# A helical minibinder for a bacterial transcriptional regulator

An arginine stands in a loop of our target, a bacterial helix-turn-helix transcriptional regulator, offering a positive charge and a greasy stem. Facing it is a 72-residue minibinder. Every structure and every effect on binding here is computed, not measured.

The target: MASHIQPDKRESDPVCQVFHRAIEIIGRRWTGAIIFALMKRPRRFCEFREAVPDLSDRLLTERLKELEECGILVREVSATRPIQVLYRLTPKGEALDPIFCALGDWARSFDANDAPAAAEAPSLS

The starting binder: SEEELKELRKEARKMVKLMKRFAKKLDGSLKKQAKKYIKELEKAIKDPEFSEKILDFYAFQMFIVYLGYVRN

Predicted complex (target, then binder):
């Protein structure tokens, strides 16, 4: 038996706490859209409007603060004038890019899975 | 509270309108998925058990559909 593998522990904890936490962070409304907008480029606060036009300034402020606190983005203040505040993904935040790509691919795969199996069943007649 | 639930439902109804506008841009399976989530959210808004987590769930599902639409 792989004695340092604890089958009962794995079966009694089917959802890893770290995985559950990660899903809750990116699963709040607007959070994914904000992160996605930053994947295209760093942005000033007012520049989120073009990417997420229906998001209120109040909620945007709250989401940006939450994302900064959990290390997904940083708030950079320019060293020179005019003073600008720029929001940018950290390496932790950038690491979400392949996850977002996979989610998009997953959504599209239903078309591929639902497509007629023409290669498999042309002889059904 | 009743006040918080009332405000949450108001936000959710605004979200439904946005989702419907976005769904008009879709076709195929993505449109079918979006219409399903919109219909489910409309039903959920009326449920006494409606909550912020339920709204978050449907908003996230629609974000996933959006990711499929923008073609990574």
């Amino acid at each position: 038996m792989a004695s340092h593998i604890q089958p009962d522990k794995r079966e009694s904890d089917p959802v890893c706490q770290v995985f559950h936490r990660a899903i809750e962070i990116i699963g709040r409304r607007w959070t994914g859209a904000i992160i996605f907008a930053l994947m295209k480029r760093p942005r000033r606060f007012c520049e989120f409007r073009e990417a997420v036009p229906d998001l209120s300034d109040r909620l945007l402020t709250e989401r940006l603060k939450e994302l900064e606190e959990c290390g997904i983005l940083v708030r950079e203040v320019s060293a020179t004038r005019p003073i600008q505040v720029l929001y940018r993904l950290t390496p932790k935040g950038e690491a979400l890019d392949p996850i977002f790509c996979a989610l998009g691919d997953w959504a599209r795969s239903f078309d591929a899975n639902d497509a007629p199996a023409a290669a498999e069943a042309p002889s059904l007649s | 509270s009743e006040e918080e639930l009332k405000e949450l439902r108001k936000e959710a109804r605004k979200m439904v309108k946005l989702m419907k506008r976005f769904a008009k841009k879709l076709d195929g399976s993505l449109k079918k998925q979006a219409k399903k989530y919109i219909k489910e959210l409309e039903k959920a808004i009326k449920d006494p058990e409606f909550s912020e987590k339920i709204l978050d769930f449907y908003a996230f599902q629609m974000f996933i559909v959006y990711l499929g639409y923008v073609r990574n």

That arginine is target Arg29, and the binder's first and third helices surround it. The third helix continues across a hydrophobic patch around target Phe36, Phe100 and Leu103. Each trial mutates the incumbent, the best binder so far.

## Trial 1

We begin in helix 3 with Glu52Lys and Ala59Phe. The glutamate forms salt bridges with target Arg28 and Arg29, and the alanine rests against Arg29. The variant is predicted to bind far worse, and no reliable pose emerges. Charge repulsion, crowding or both could be responsible.

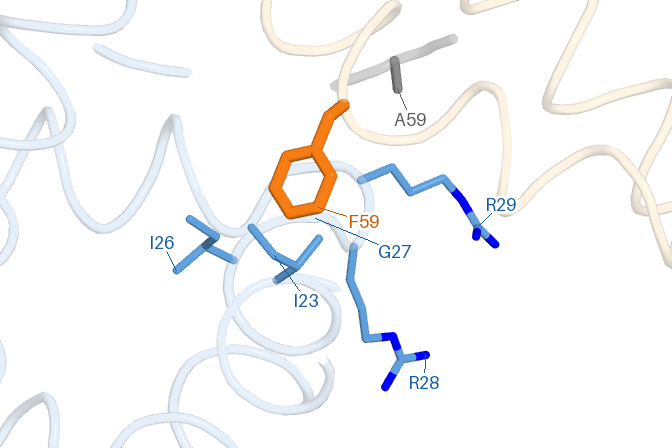
Ala59Phe near target Gly27, Arg28 and Arg29, with the old side chain gray, the new one orange and target residues blue. These views use one predicted model apiece and draw its polar contacts as dashes; the text goes by what most predictions agree on, which may be fewer bonds.

## Trial 2

Next come Met15Phe, Ser29Glu and Phe60Leu, one in each helix. The methionine contacts target Arg29 and Trp30, the serine grazes Phe110 and Asp111, and the phenylalanine covers Ile26 and Gly27. The result is far inferior by the score, with its placement uncertain. Leucine may cover too little, and glutamate may repel target Asp111.

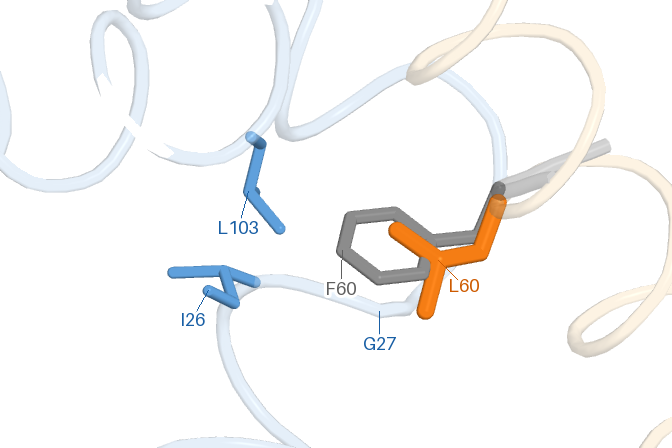
Phe60Leu beside target Ile26, Gly27 and Leu103.

## Trial 3

This trial combines Leu18Ile in helix 1 with Asp56Gln, Ala59Val and Arg71Met in helix 3. The leucine meets target Trp30 and Asp54, and the arginine brushes Arg108. The alanine touches target Arg29, whose charge and backbone the aspartate both engages. The mutations are predicted to destabilize the complex greatly, leaving no dependable pose. Losing the aspartate's charge is one plausible cause.

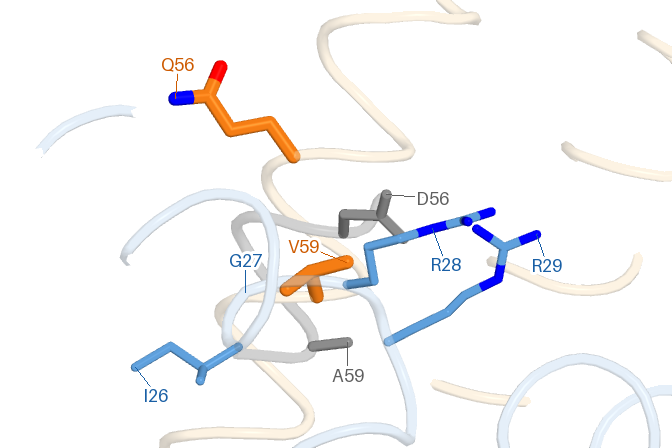
Asp56Gln and Ala59Val near target Arg28 and Arg29.

## Trial 4

Now we try Leu8Ala, Phe60Val, Phe63Leu and Arg71Leu. Binder Leu8, in helix 1, and Arg71 skim the target. Phe60 covers target Ile26 and Gly27, while Phe63, also in helix 3, lies against Gly32, Ala33, Phe36 and Phe100. Predicted binding is far worse, and the binder's position is unresolved. Glycine and alanine leave room for rings, which smaller replacements may not fill.

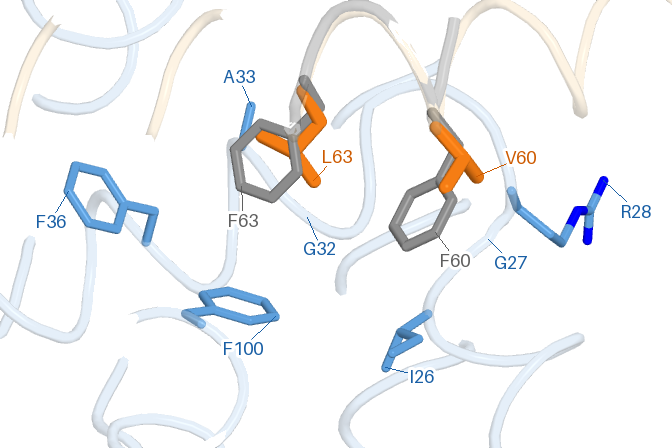
Phe63Leu and Phe60Val among target Ile26, Gly27, Gly32, Ala33, Phe36 and Phe100.

## Trial 5

Glu52Asn and Tyr66Phe both lie in helix 3, where the glutamate pairs with target Arg28 and Arg29 and the tyrosine leans on Phe36. The variant is superior by the score and becomes the incumbent. Asn52 hydrogen-bonds to target Arg29, Phe66 keeps the ring contact, and binder Lys53 gains contact with target Ser125. Shedding a hydroxyl may suit the hydrophobic patch, but neither mutation is tested alone.

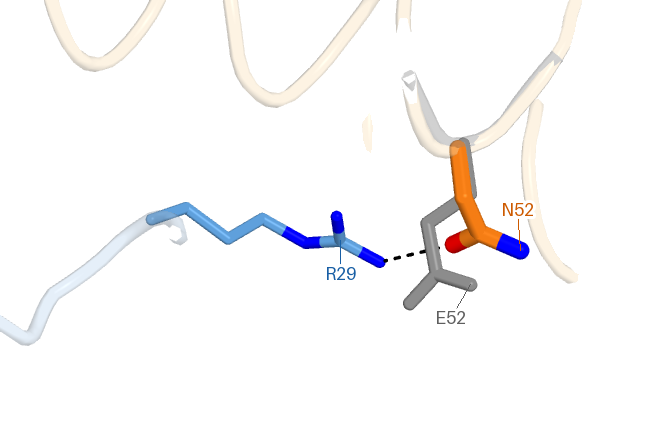
Glu52Asn beside target Arg29.

## Trial 6

Consider Leu18Ile, Asn52Ala, Ile64Met and Arg71Ile. The leucine contacts target Trp30 and Asp54, and the asparagine bonds to Arg29. Along helix 3, the isoleucine meets target Leu103 and Trp106, and the arginine grazes Cys101 and Arg108. This set is far inferior by the score and yields no trustworthy pose. Alanine cannot make the side-chain hydrogen bond, which may contribute.

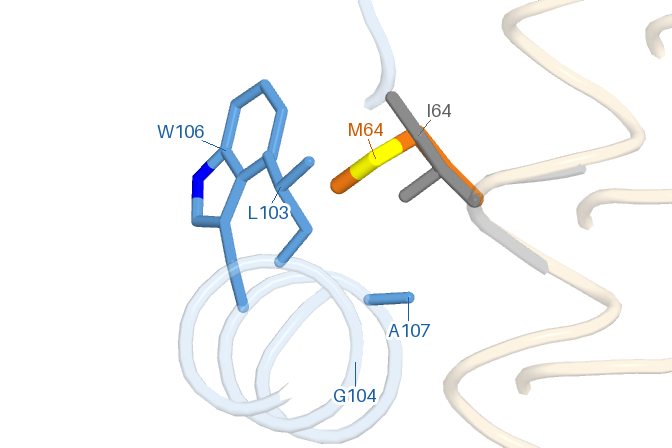
Ile64Met near target Leu103, Trp106 and Ala107.

## Trial 7

Leu8Tyr and Arg71Tyr put rings near opposite ends of the binder, replacing light contacts with target Arg29 and with Cys101 and Arg108, respectively. The pair is predicted to bind far worse. Tyr8 remains peripheral, yet Tyr71 nestles against target Phe36, Phe100 and Cys101 and hydrogen-bonds to Asp97. Meanwhile, binder Met15, Lys32 and Lys53 lose target Arg29, Ala112 and Ser125, respectively. Those losses may outweigh the gain.

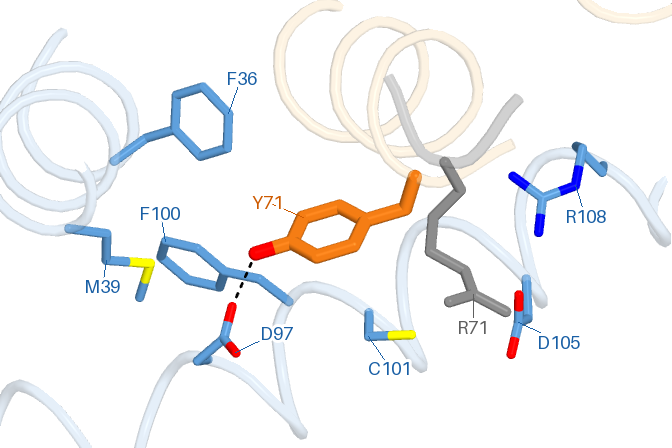
Arg71Tyr among target Phe36, Asp97, Phe100 and Cys101.

## Trial 8

Here Arg71Tyr comes with Ala59Ser. The arginine skims target Cys101 and Arg108, and the alanine lies against Arg29. By the score, the variant is far inferior. Without a reliable pose, there are no contacts to explain why.

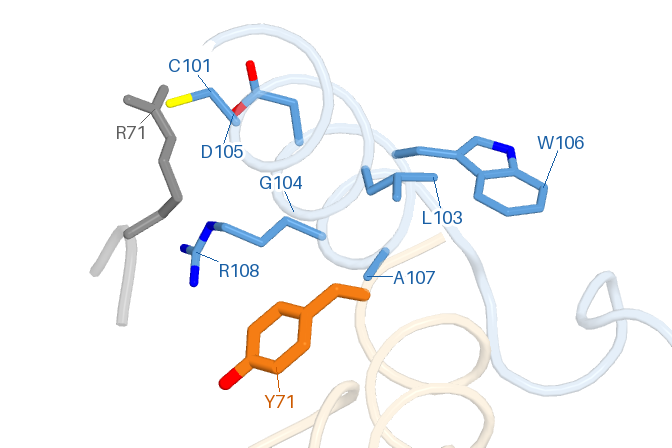
Arg71Tyr near target Cys101, Asp105 and Arg108.

## Trial 9

We turn to Glu40Ile in helix 2, with Asn52Gln and Lys53Leu in helix 3. The glutamate and lysine touch the target's C-terminal tail, the glutamate only faintly, while the asparagine bonds to target Arg29. The model predicts a greatly destabilized complex and cannot settle on an arrangement. Greasy side chains may be poorly suited to these probably exposed positions.

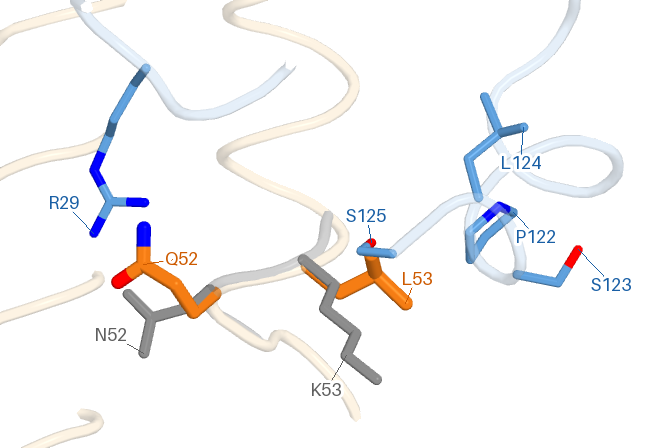
Lys53Leu and Asn52Gln near target Arg29, Leu124 and Ser125.

## Trial 10

Tyr37Phe and Ala59Gly each trim a side chain. The tyrosine, in helix 2, brushes target Ala115 and Pro116, and the alanine contacts Arg29. This variant is predicted to bind worse. Phe37 has no lasting contact and Gly59 only grazes target Arg29, although binder Arg71 settles against Cys101. Glycine may both weaken the helix and leave a gap.

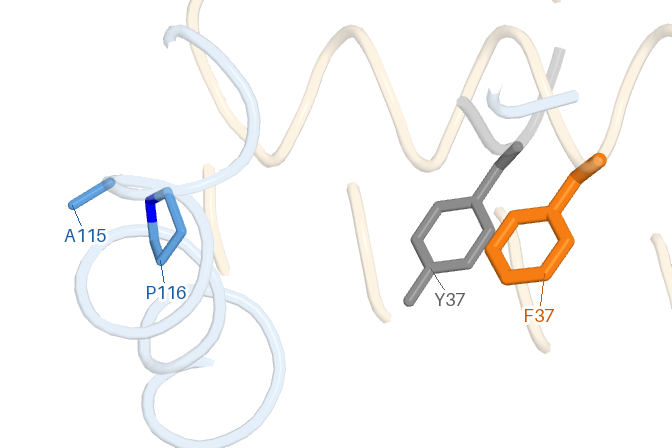
Tyr37Phe beside target Ala115 and Pro116.

## Trial 11

Leu8Tyr, Ala59Ser and Arg71Tyr now appear together. The leucine and alanine border target Arg29, and the arginine lightly meets Cys101 and Arg108. The trio is far inferior by the score. Adding serine to the pair from trial 7 leaves the pose uncertain, so it offers no apparent rescue in this background.

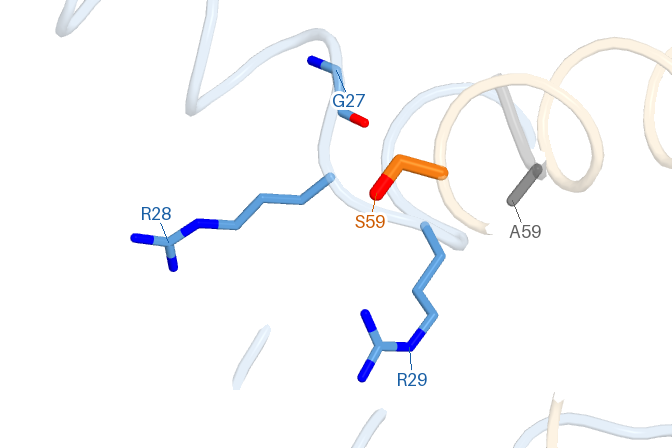
Ala59Ser near target Gly27, Arg28 and Arg29.

## Trial 12

Take Glu11Trp, Lys36Arg and Leu67Met, in helices 1, 2 and 3. The glutamate forms a salt bridge with target Arg29, the lysine bonds to Ala115's backbone, and the leucine sits among Phe36, Phe100 and Leu103. Far worse binding is predicted, with no convincing pose. Tryptophan gives up the complementary charge and adds bulk, either of which could matter.

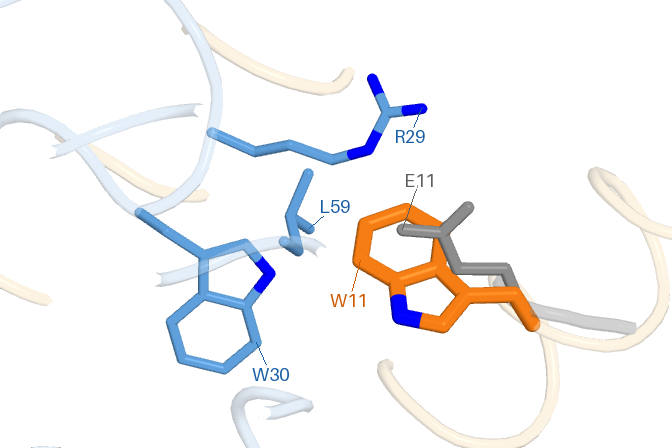
Glu11Trp near target Arg29, Trp30 and Leu59.

## Trial 13

Leu55Trp enlarges a helix 3 residue touching target Arg29, and Phe63Leu shrinks the one against Gly32, Ala33, Phe36 and Phe100. Together they are predicted to destabilize the complex severely, and the docking is unclear. As in trial 4, leucine may underfill the patch, though tryptophan could also crowd the arginine.

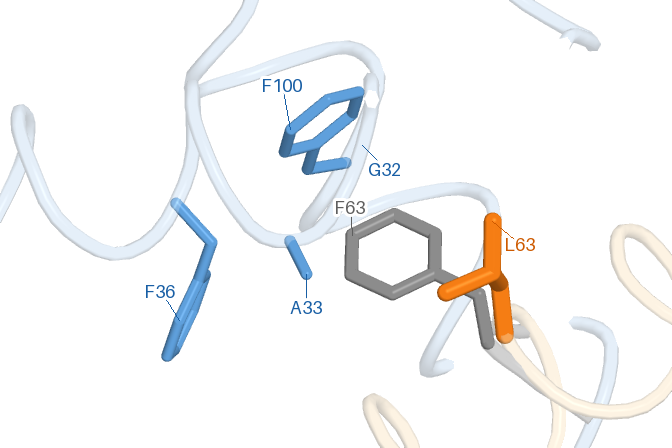
Phe63Leu among target Gly32, Ala33, Phe36 and Phe100.

## Trial 14

Now Asn52Glu joins Ala59Ser and Arg71Tyr. The asparagine and alanine contact target Arg29, and the arginine grazes Cys101 and Arg108. The combination is predicted to bind better, and all three mutations carry forward.

Glu52 restores the salt bridges to target Arg28 and Arg29, and Ser59 stays against Arg29. Tyr71 meets target Phe36, Phe100 and Cys101 and hydrogen-bonds to Asp97, while several contacts with the target's tail disappear. Only position 52 differs from trial 8, so glutamate makes the difference in this background, perhaps by anchoring the other end of helix 3.

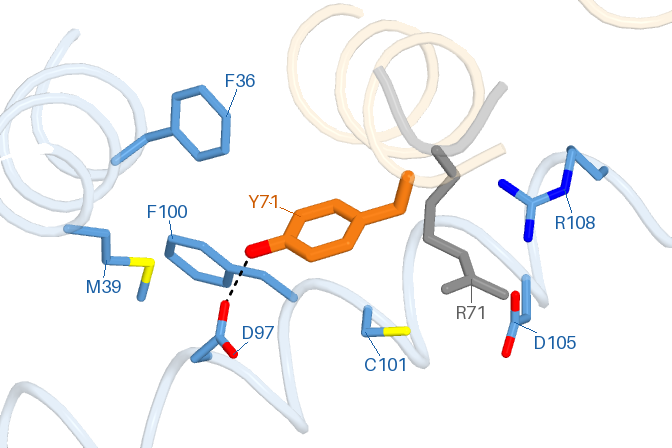
Arg71Tyr with target Phe36, Asp97, Phe100 and Cys101.

## Trial 15

Leu18Glu, Leu55Ile, Ile64Thr and Leu67Met alter hydrophobic residues that contact, in order, target Trp30, Arg29, Trp106, and Phe100 with Leu103. The outcome is far inferior by the score, and no firm pose is found. Glutamate and threonine bring polar groups to greasy surfaces, a likely cost.

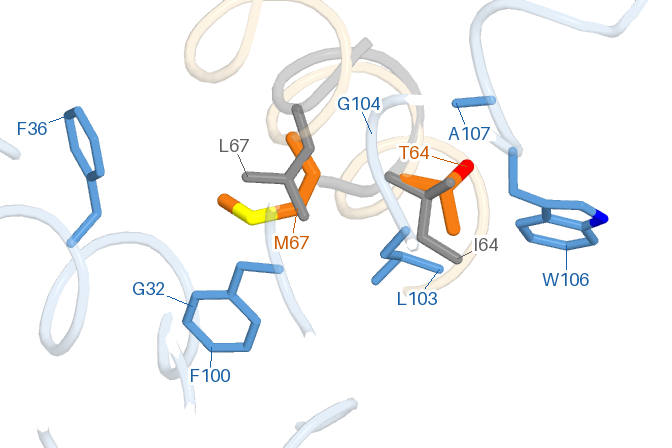
Leu67Met and Ile64Thr near target Phe100, Leu103 and Trp106.

## Trial 16

Next are Leu8Tyr and Lys25Glu in helix 1, Glu40Asp in helix 2 and Ile54Glu in helix 3. The leucine skims target Arg29, the lysine has no regular partner, and the other two brush the target's tail. These mutations are predicted to stabilize the complex, giving a new incumbent.

Tyr8 still only skims target Arg29, the new acids make no persistent contact, and binder Met15 loses Arg29. The contacts do not explain the gain, though added negative charge might complement the target's arginines from a distance.

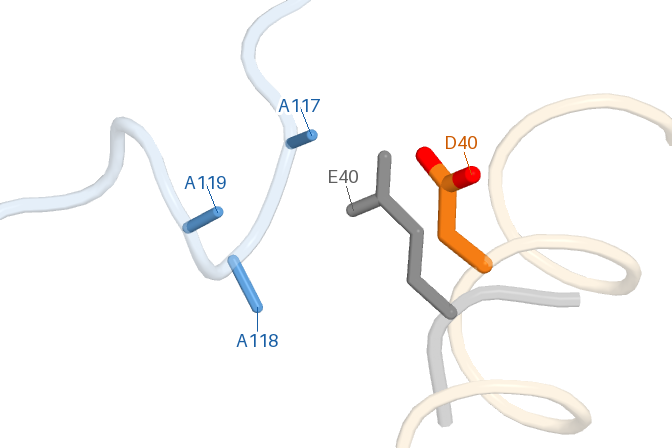
Glu40Asp near target Ala117, Ala118 and Ala119.

## Trial 17

We come to Gln33Val, Tyr58Arg and Phe60Leu. The glutamine, in helix 2, bonds to target Ala107's backbone and contacts Phe110. In helix 3, the tyrosine has no steady partner, and the phenylalanine covers target Ile26 and Gly27. Binding is predicted to be far worse.

Val33 loses the hydrogen bond, Leu60 only grazes target Gly27, and Arg58 stays unengaged. Binder Met15 and Leu18 lose target Trp30 and Asp54, respectively, while binder Ser29 shifts its backbone partner from Phe110 to Asp111. The smaller side chains seem to loosen the fit.

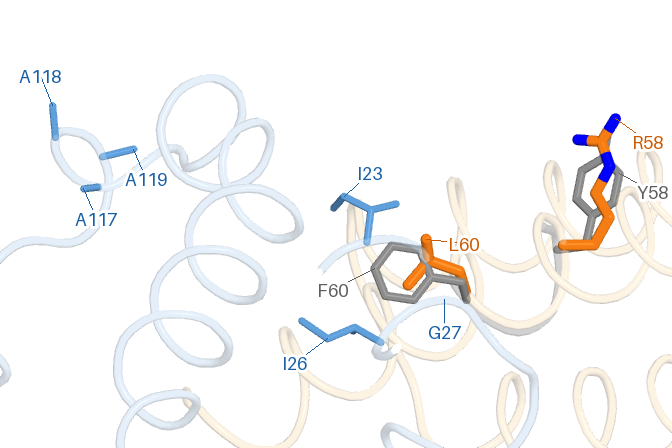
Phe60Leu and Tyr58Arg, with target Ile26, Gly27 and Ala117 to Ala119.

## Trial 18

Glu11Tyr replaces helix 1's salt bridge partner for target Arg29, and Tyr58Ile changes a residue without regular target contact. The variant proves far inferior by the score. Tyr11 still touches target Arg29 and hydrogen-bonds to Trp30, Ile58 stays unengaged, and binder Asp56 gains side-chain packing with Arg29. The lost charge pair is the likeliest cause, although position 58 could affect the binder's own fold.

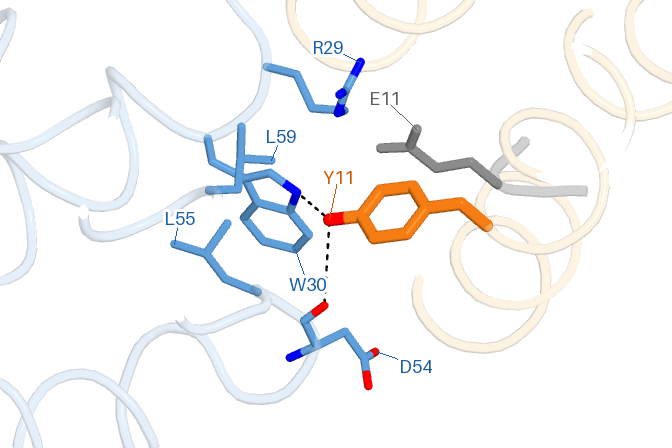
Glu11Tyr beside target Arg29 and Trp30.

## Trial 19

Lys53Met, Glu54Arg and Gly68Phe all fall in helix 3. The lysine brushes target Ser125, the glutamate has no lasting contact, and the glycine's backbone hydrogen-bonds to Arg108. They are predicted to destabilize the complex greatly, with no credible pose. A ring may not fit where glycine approaches so closely, and the new arginine may repel the target's own.

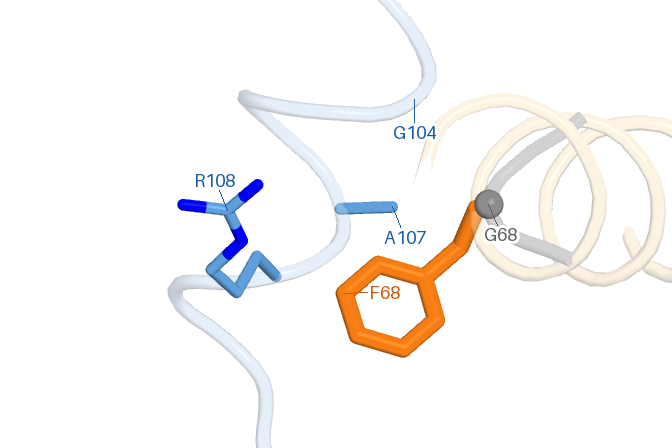
Gly68Phe near target Gly104, Ala107 and Arg108.

## What this target asks of a binder

The best design comes from trial 16: SEEELKEYRKEARKMVKLMKRFAKELDGSLKKQAKKYIKDLEKAIKDPEFSEKELDFYSFQMFIVFLGYVYN

It is far superior to the start by the score, with a confidently modelled interface. It carries Leu8Tyr, Lys25Glu, Glu40Asp, Ile54Glu, Ala59Ser, Tyr66Phe and Arg71Tyr, and position 52 is back to glutamate.

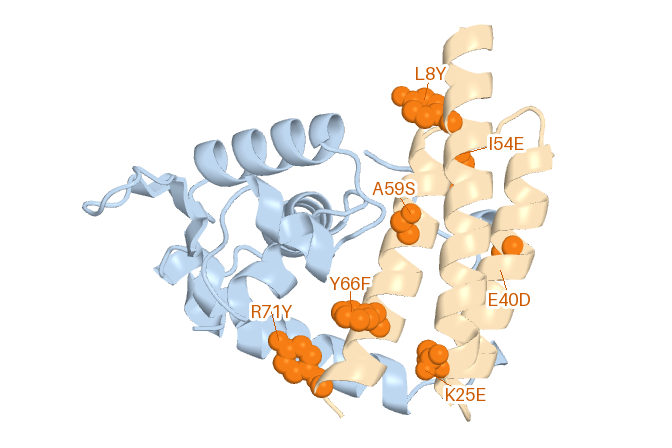
The final complex, with the target pale blue, the binder pale orange and side chains that differ from the start as orange spheres.

The predictions favor surrounding target Arg29 with acids at binder positions 11, 52 and 56, with Leu55 and a small alanine or serine at 59 alongside. Asparagine can serve at 52, but the tyrosine at 71 appears in a superior design only with glutamate there.

They also favor a continuous hydrophobic face on helix 3: Phe60 over target Ile26 and Gly27, Phe63 over Gly32 and Ala33, and binder Ile64, Phe66, Leu67 and Val70 across the patch beyond. Tyr71 extends that face while offering its hydroxyl to target Asp97. At the edges, binder Met15 and Leu18 cover target Trp30, and Gln33 bonds to the backbone of target Ala107.

The modelling argues against positive charge or added bulk crowding target Arg29, smaller residues at binder positions 60 and 63, polar groups on the hydrophobic contacts, and a large residue at 68. Since every trial changes several residues, these preferences are inferences from combinations.